Designing a nanobody against a Bacteroidota plasmid stabilization protein

A lone tryptophan on a strand stands beside an otherwise helical site on the target, a plasmid stabilization protein from Bacteroidota. The binder is a 120-residue nanobody. All structures and binding outcomes here are computed predictions, and none has been measured.

Target sequence: MEITVLWSDSAISDLQDIHDYYLAKASLKVANKIVTYIVDKSLLLSKNPRIGQTETLLKHKKEEIRYLVEGNYKIVYVIEGQIVFIATIFDCRQDPNKLAKKKI

Starting binder: EVQLVESGGGVVQPGGSLRLSCAASGFTFEGAIMSWVRQAPGKGPEWVSSIYLFGGSTYYADSVKGRFTISRDNSKNTLYLQMNSLRPEDTALYYCAREVALDDDDYDKSSQGTLVTVSS

Predicted complex (target, then binder):
């Protein structure tokens, strides 16, 4: 079974925001490392898209929405057939209701 | 398996130019932050340059800024380093590196580097 992992424009933007934050607050090395860990964790979904937990804050939606955790971040993704769509990278230190209000 | 194969090194006079290439396989190239690292004789490794995933921002050590240009061609899984205005201090073994990931750091076994010698 071959699973394609795709990144939404929102998720790409979230990764850039994370990188910018740690570049300013720490260093390029730290920023690179954090983003790399998030991407590498997401790529595990190509082997098994259901290793993440069901996102209960978005349970009311028709789509199958799950998440992985890497450090302080939820990697929120949608499963549609043979495609995993990375919808957003959410900072768990934020109010969880912000995730519930996001358009996925 | 992850493989990184460097090429394009050689002997060049000061002020000259070289273009290094790094052919990558065994991982999702476009989703990796890629770097060039060099090691001069008798010294430890020195970070040279990095390029963000998806072909984004580029970053350089102060010692090479303005002279070196990192780039990537995601359709060919290839990383490049254009080195201009070369100086004797740039003499080193140059190797490409994938940013460290949770699952493995073993791209060293496929990374022999390419030697750049800048001398009269």
């Amino acid at each position: 079974m071959e699973i394609t992992v795709l990144w939404s424009d929102s998720a790409i933007s979230d990764l850039q925001d994370i990188h910018d934050y740690y570049l300013a607050k720490a260093s390029l090395k730290v920023a690179n490392k954090i983003v790399t860990y998030i991407v590498d964790k997401s790529l595990l979904l190509s082997k098994n898209p259901r290793i993440g937990q069901t996102e209960t804050l978005l349970k009311h939606k028709k789509e199958e929405i799950r998440y992985l955790v890497e450090g302080n971040y939820k990697i929120v993704y949608v499963i549609e057939g043979q495609i995993v769509f990375i919808a957003t990278i959410f900072d768990c230190r934020q109010d969880p209701n912000k995730l519930a209000k996001k358009k996925i | 398996e992850v493989q990184l194969v460097e090429s394009g090194g050689g002997v060049v006079q000061p002020g000259g130019s070289l273009r290094l290439s790094c052919a990558a396989s065994g991982f999702t190239f476009e989703g990796a932050i890629m770097s060039w690292v060099r090691q001069a004789p008798g010294k430890g490794p020195e970070w040279v340059s990095s390029i963000y995933l998806f072909g984004g921002s580029t970053y350089y050590a102060d010692s090479v800024k303005g002279r070196f240009t990192i780039s990537r061609d995601n359709s060919k899984n290839t990383l490049y380093l254009q080195m201009n205005s070369l100086r004797p201090e740039d003499t080193a073994l140059y190797y490409c590196a994938r940013e460290v990931a949770l699952d493995d750091d073993d791209y060293d076994k496929s990374s022999q580097g390419t030697l750049v010698t800048v001398s009269s």

Numbering is sequential along each chain, without an antibody scheme. Each design makes substitutions in the best binder so far, called the incumbent, and they carry forward only if it ranks higher.

1. Does L53I with E99R improve binding? Result: No, predicted binding is worse. Binder Glu99, in CDR3, rests against target Thr36, while Leu53, in CDR2, grazes target Val35 and Val39. The variant cannot be placed reliably, so contacts cannot explain the loss.

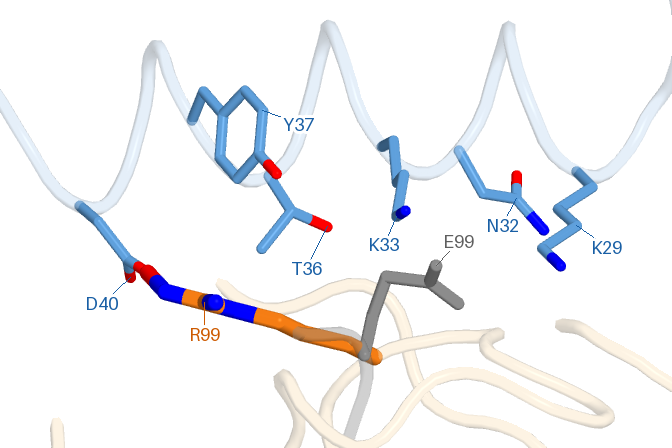
E99R is shown with the old side chain gray, the new one orange and target residues, including Lys33 and Thr36, blue. These views use one predicted model apiece and draw its polar contacts as dashes; a bond that most other predictions lack is treated as absent in the text.

2. Should G31L be considered a gain-of-binding variant? Result: Yes, it gains predicted binding and becomes the incumbent. In CDR1, glycine hardly reaches target Val39, whereas leucine packs against it. Added contact or a less flexible backbone may be responsible.

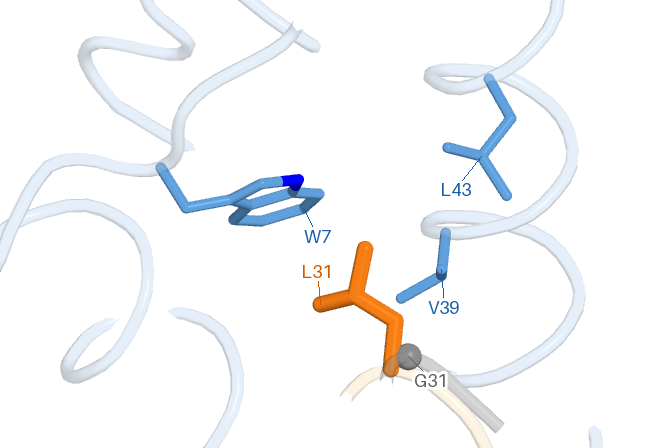
G31L is shown with target Trp7, Val39 and Leu43.

3. Does S57F lose or gain affinity relative to the incumbent? Result: It loses predicted affinity. The CDR2 serine only brushes target Gln16, and phenylalanine presses against it. A bulky ring may suit this polar neighbour poorly.

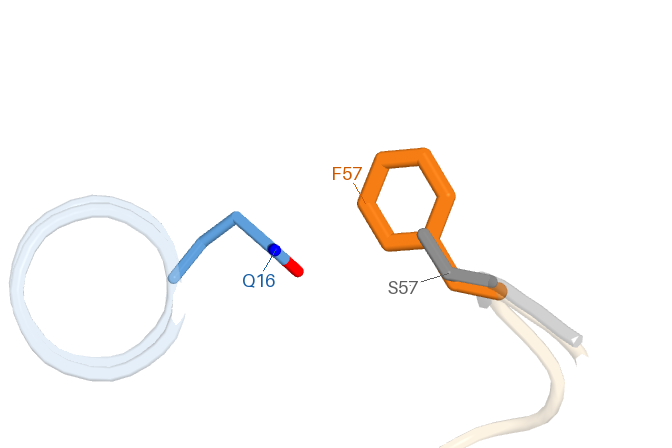
S57F is shown with target Gln16.

4. Does L53I with L102S improve binding? Result: Yes, predicted binding improves, and both carry forward. Binder Ile53 only grazes target Leu15. In CDR3, Leu102 has no stable contact, but Ser102 makes a backbone hydrogen bond to target Lys33, and neighbouring Asp103 gains hydrogen bonds to target Tyr37. The loop may sit better, though neither substitution can be credited alone.

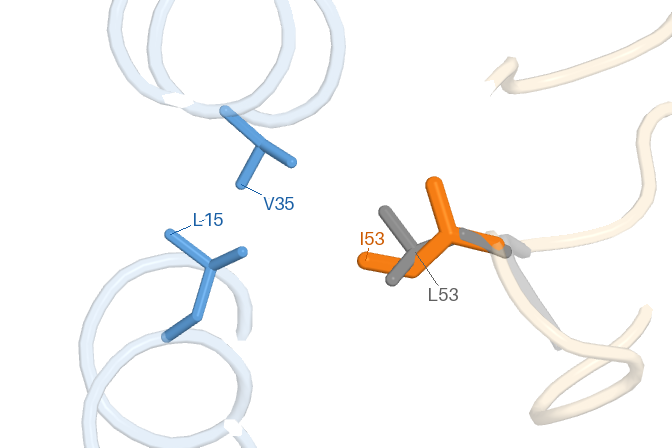
L53I is shown with target Leu15 and Val35.

5. Should A101I be considered a gain-of-binding variant? Result: No, it loses predicted binding. Isoleucine meets target Thr36, Tyr37 and Asp40, as alanine does, but binder Asp103 loses its backbone bond to Tyr37 and binder Leu31 leaves target Leu43. The extra bulk probably displaces CDR3.

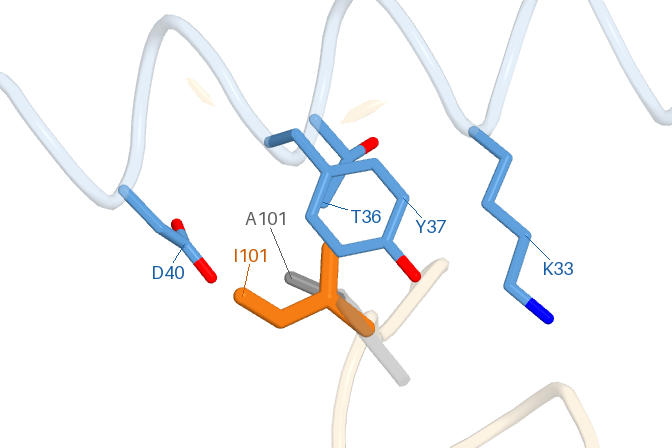
A101I is shown with target Thr36, Tyr37 and Asp40.

6. Does E99L with A101Y lose or gain affinity? Result: Predicted affinity falls sharply. The incumbent's Glu99 and Ala101 lie along the target helix from Asn32 to Asp40. Tyrosine might crowd that helix, but with paired substitutions and no dependable model of the complex, the cause is uncertain.

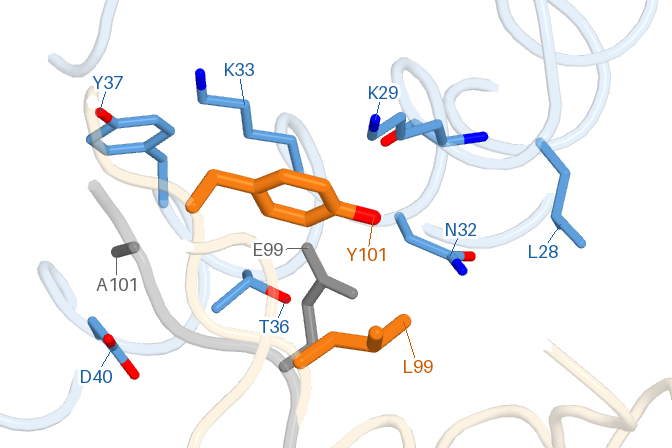
A101Y and E99L are laid onto the earlier design's pose, beside target Asn32, Thr36, Tyr37 and Asp40.

7. Does Y52F improve binding? Result: Yes, predicted binding improves, making this the incumbent. Removing the hydroxyl in CDR2 costs a hydrogen bond to the backbone of target Leu15, but the ring now packs on that leucine as well as target Gln16, His19 and Val35. Binder Ser57 and Tyr59 gain hydrogen bonds to Gln16, and binder Phe54 settles against target Trp7. The plain ring seems to seat the whole loop better.

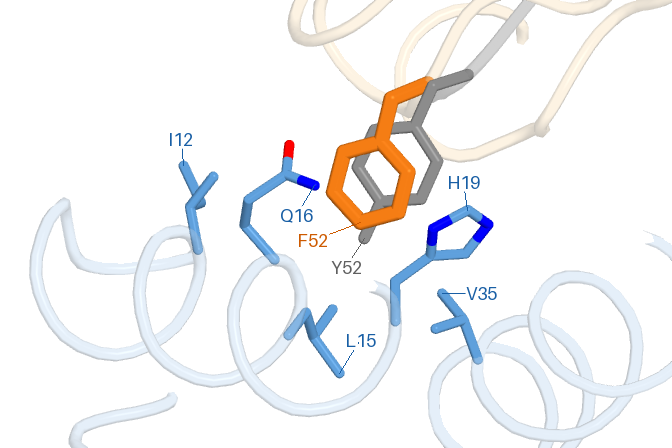
Y52F is shown with target Leu15, Gln16, His19 and Val35.

8. Should S57L with S102V be considered a gain-of-binding variant? Result: No, it loses predicted binding. Binder Leu57 trades a hydrogen bond to target Gln16 for packing, and Val102 gives up the backbone bond to target Lys33. Binder Tyr59 also loses its Gln16 bond, and binder Asp106 parts from target Lys29. Either larger side chain could be responsible.

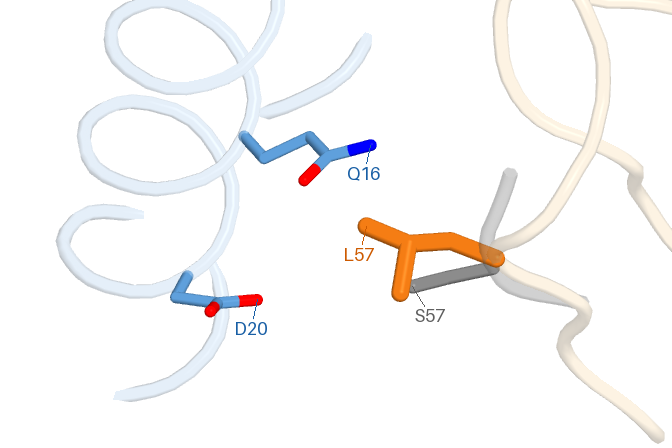
S57L is shown with target Gln16 and Asp20.

9. Does L31S lose or gain affinity? Result: Neither is predicted, so Leu31 stays. Leucine packs on target Trp7 and Val39, whereas serine just skims Val39 and Leu43. Binder Ile53 gains packing on target Leu15, which may compensate. Alternatively, leucine's advantage over glycine may lie mainly in the backbone.

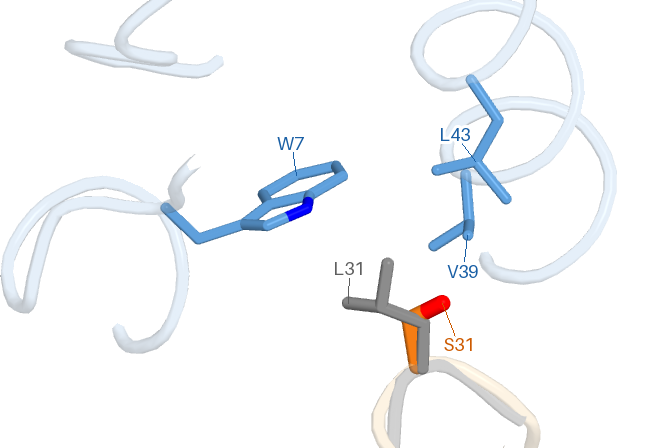
L31S is shown with target Trp7, Val39 and Leu43.

10. Does S102A improve binding? Result: No, it is predicted to be roughly neutral. Alanine keeps the backbone hydrogen bond to target Lys33, although binder Ala101 slips off target Thr36. Small size therefore seems more important here than the serine hydroxyl.

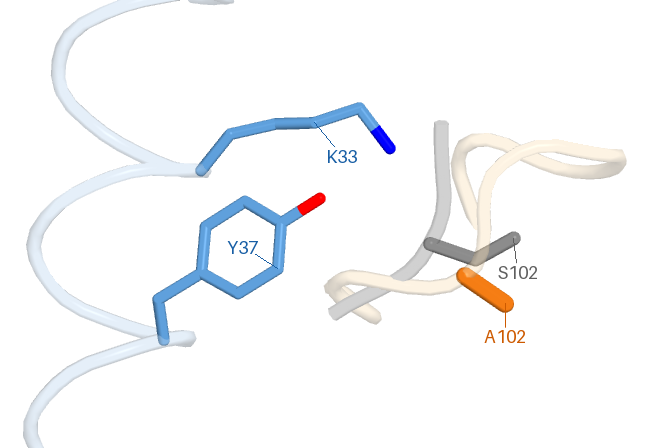
S102A is shown with target Lys33 and Tyr37.

11. Should D106Q be considered a gain-of-binding variant? Result: No, modelled binding is about the same. In CDR3, Asp106 forms salt bridges with target Lys29 and Lys33, while glutamine retains only the packing on Lys29. The charge pairing apparently adds little.

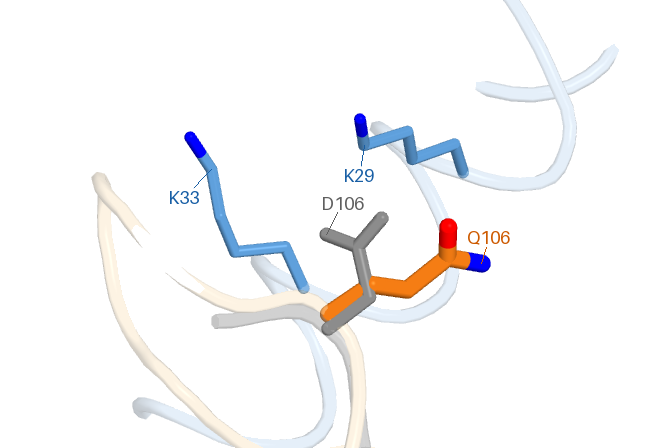
D106Q is shown with target Lys29 and Lys33.

12. Does I33F with F54Y lose or gain affinity? Result: It loses a great deal of predicted affinity. Binder position 33 keeps target Asn32 but exchanges Val35 for His19, and binder Asp106 stops packing on target Lys29. Binder Tyr54 preserves the contacts with target Trp7 and Ile12. The shift suggests that Phe33 fits badly, but the added hydroxyl could also contribute.

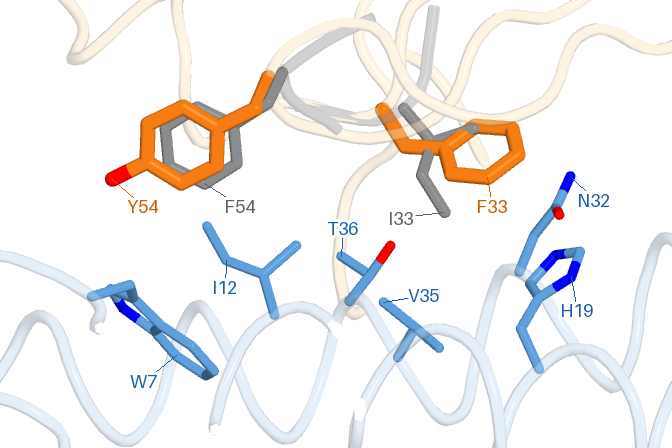
I33F and F54Y are shown with target Trp7, Ile12, His19, Asn32 and Val35.

13. Does F52V with S102M improve binding? Result: No, predicted binding is far worse. Valine reaches only target His19, abandoning Leu15, Gln16 and Val35, and methionine loses the backbone bond to target Lys33. Binder Ile53 picks up Leu15 and Val35, but binder Ser57 and Tyr59 lose their Gln16 bonds. Removing the ring plausibly hollows out the interface, though its effect is not isolated.

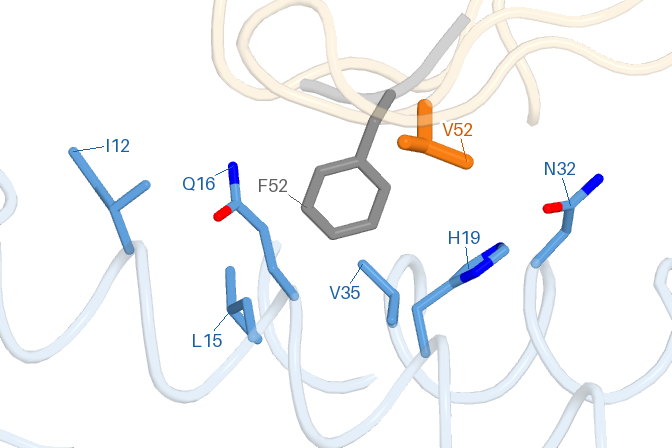
F52V is shown with target Leu15, Gln16, His19 and Val35.

14. Should D106V be considered a gain-of-binding variant? Result: No, the predicted effect is neutral. Valine holds no steady contact where aspartate pairs with target Lys29 and Lys33. Water competes for surface charges, which may explain why those salt bridges are dispensable.

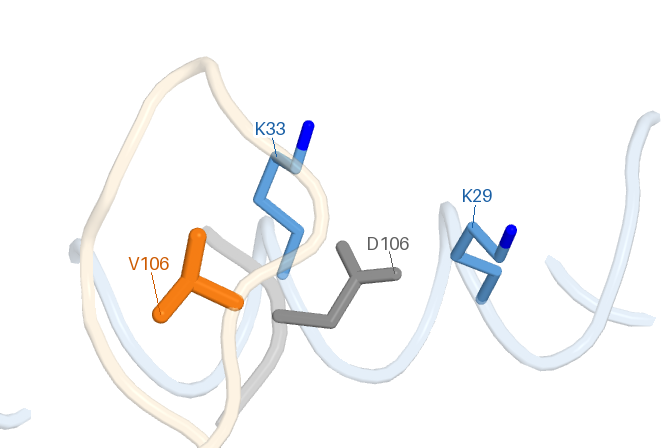
D106V is shown with target Lys29 and Lys33.

15. Does A101F lose or gain affinity? Result: It loses predicted affinity. Alanine nestles against target Thr36 and Tyr37, while phenylalanine touches Thr36 and Asp40 instead. As with isoleucine, there seems to be too little room against the helix.

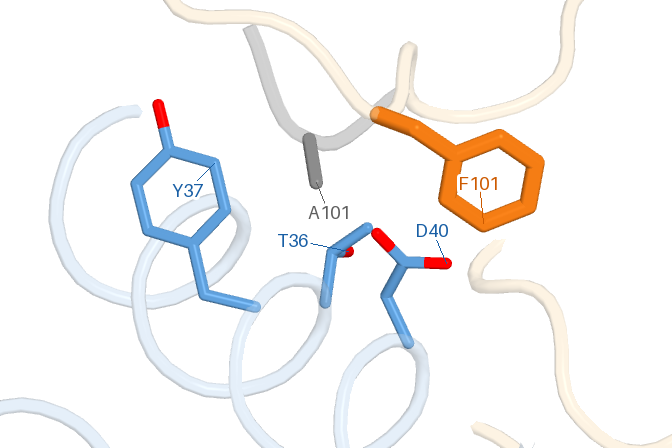
A101F is shown with target Thr36, Tyr37 and Asp40.

16. Does S57Y improve binding? Result: No, modelled binding is worse. Tyrosine lies against target Gln16 without serine's hydrogen bond. Binder Tyr59 loses its own Gln16 bond, and binder Asp106 its packing on target Lys29. Bulk here appears to disturb the surrounding fit.

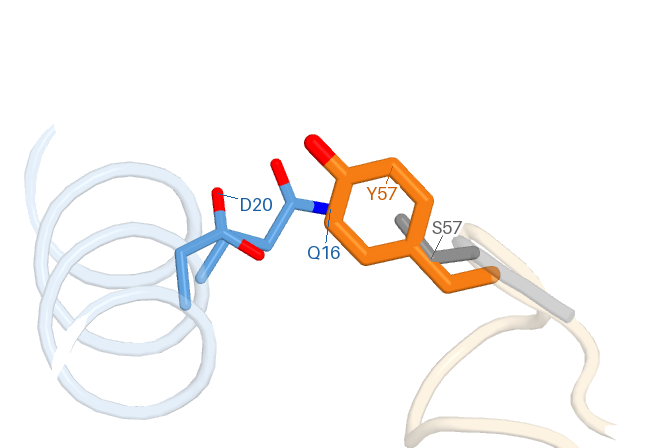
S57Y is shown with target Gln16 and Asp20.

17. Should D106N be considered a gain-of-binding variant? Result: No, predicted binding hardly changes. Asparagine has aspartate's shape without its charge, and it lets go of target Lys29 and Lys33. This again suggests a tolerant position.

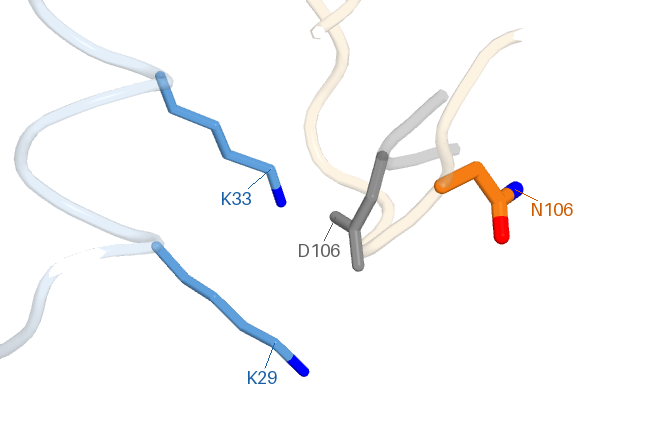
D106N is shown with target Lys29 and Lys33.

18. Does S57A lose or gain affinity? Result: Neither gain nor loss is predicted. Alanine drops the hydrogen bond to target Gln16 and scarcely contacts it. The larger residues at this position thus probably suffer from their size more than from a missing bond.

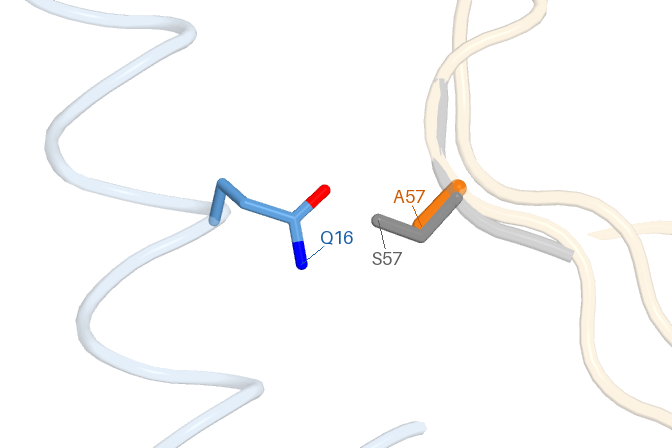
S57A is shown with target Gln16.

19. Does I53Y with Y59S improve binding? Result: No, predicted binding is much worse. Binder Tyr53 packs on target Leu15, Val35 and Val39 and hydrogen-bonds to Thr36 and the Val35 backbone. However, binder Ser59 forfeits hydrogen bonds to target Gln16 and His19 and packing on His19, Leu23 and Leu28, while binder Ile33 leaves Val35. Losing Tyr59 may outweigh the new contacts, or Tyr53 may itself act as a wedge.

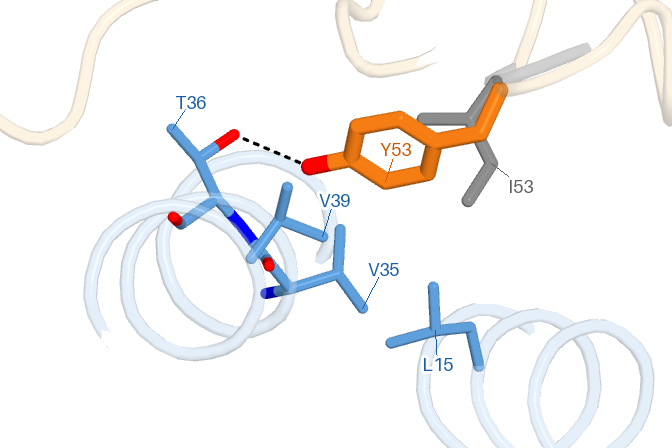
I53Y is shown with target Leu15, Val35, Thr36 and Val39.

The best overall is design 7, carrying G31L, Y52F, L53I and L102S. Its predicted binding is far better than that of the start, and its interface is modelled with confidence.

Final binder: EVQLVESGGGVVQPGGSLRLSCAASGFTFELAIMSWVRQAPGKGPEWVSSIFIFGGSTYYADSVKGRFTISRDNSKNTLYLQMNSLRPEDTALYYCAREVASDDDDYDKSSQGTLVTVSS

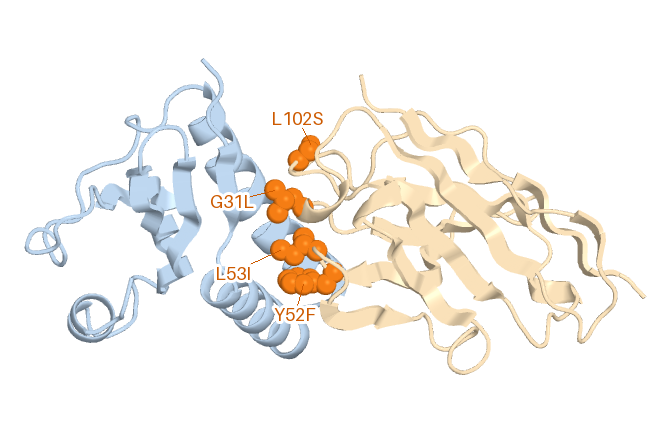
The final complex is shown with the target pale blue, the binder pale orange and the side chains that differ from the start as orange spheres.

The predictions favor a binder that lays nonpolar side chains across the target's helices, with phenylalanine at position 52 against target Leu15, Gln16, His19 and Val35. Around it, binder Ile33 meets target Asn32 and Val35, Phe54 meets target Trp7 and Ile12, and Tyr59 spans target Gln16, His19, Leu23 and Leu28. These three and binder Glu99 look worth keeping, although each is changed only alongside another substitution.

Small side chains are favored at the binder's other close approaches: serine or alanine at 57, alanine at 101, and serine or alanine at 102, where a backbone hydrogen bond reaches target Lys33. Position 31 accepts leucine or serine, and 106 does not need its charge. The predictions argue against glycine at 31, a ring hydroxyl at 52, and bulk at 57 or 101.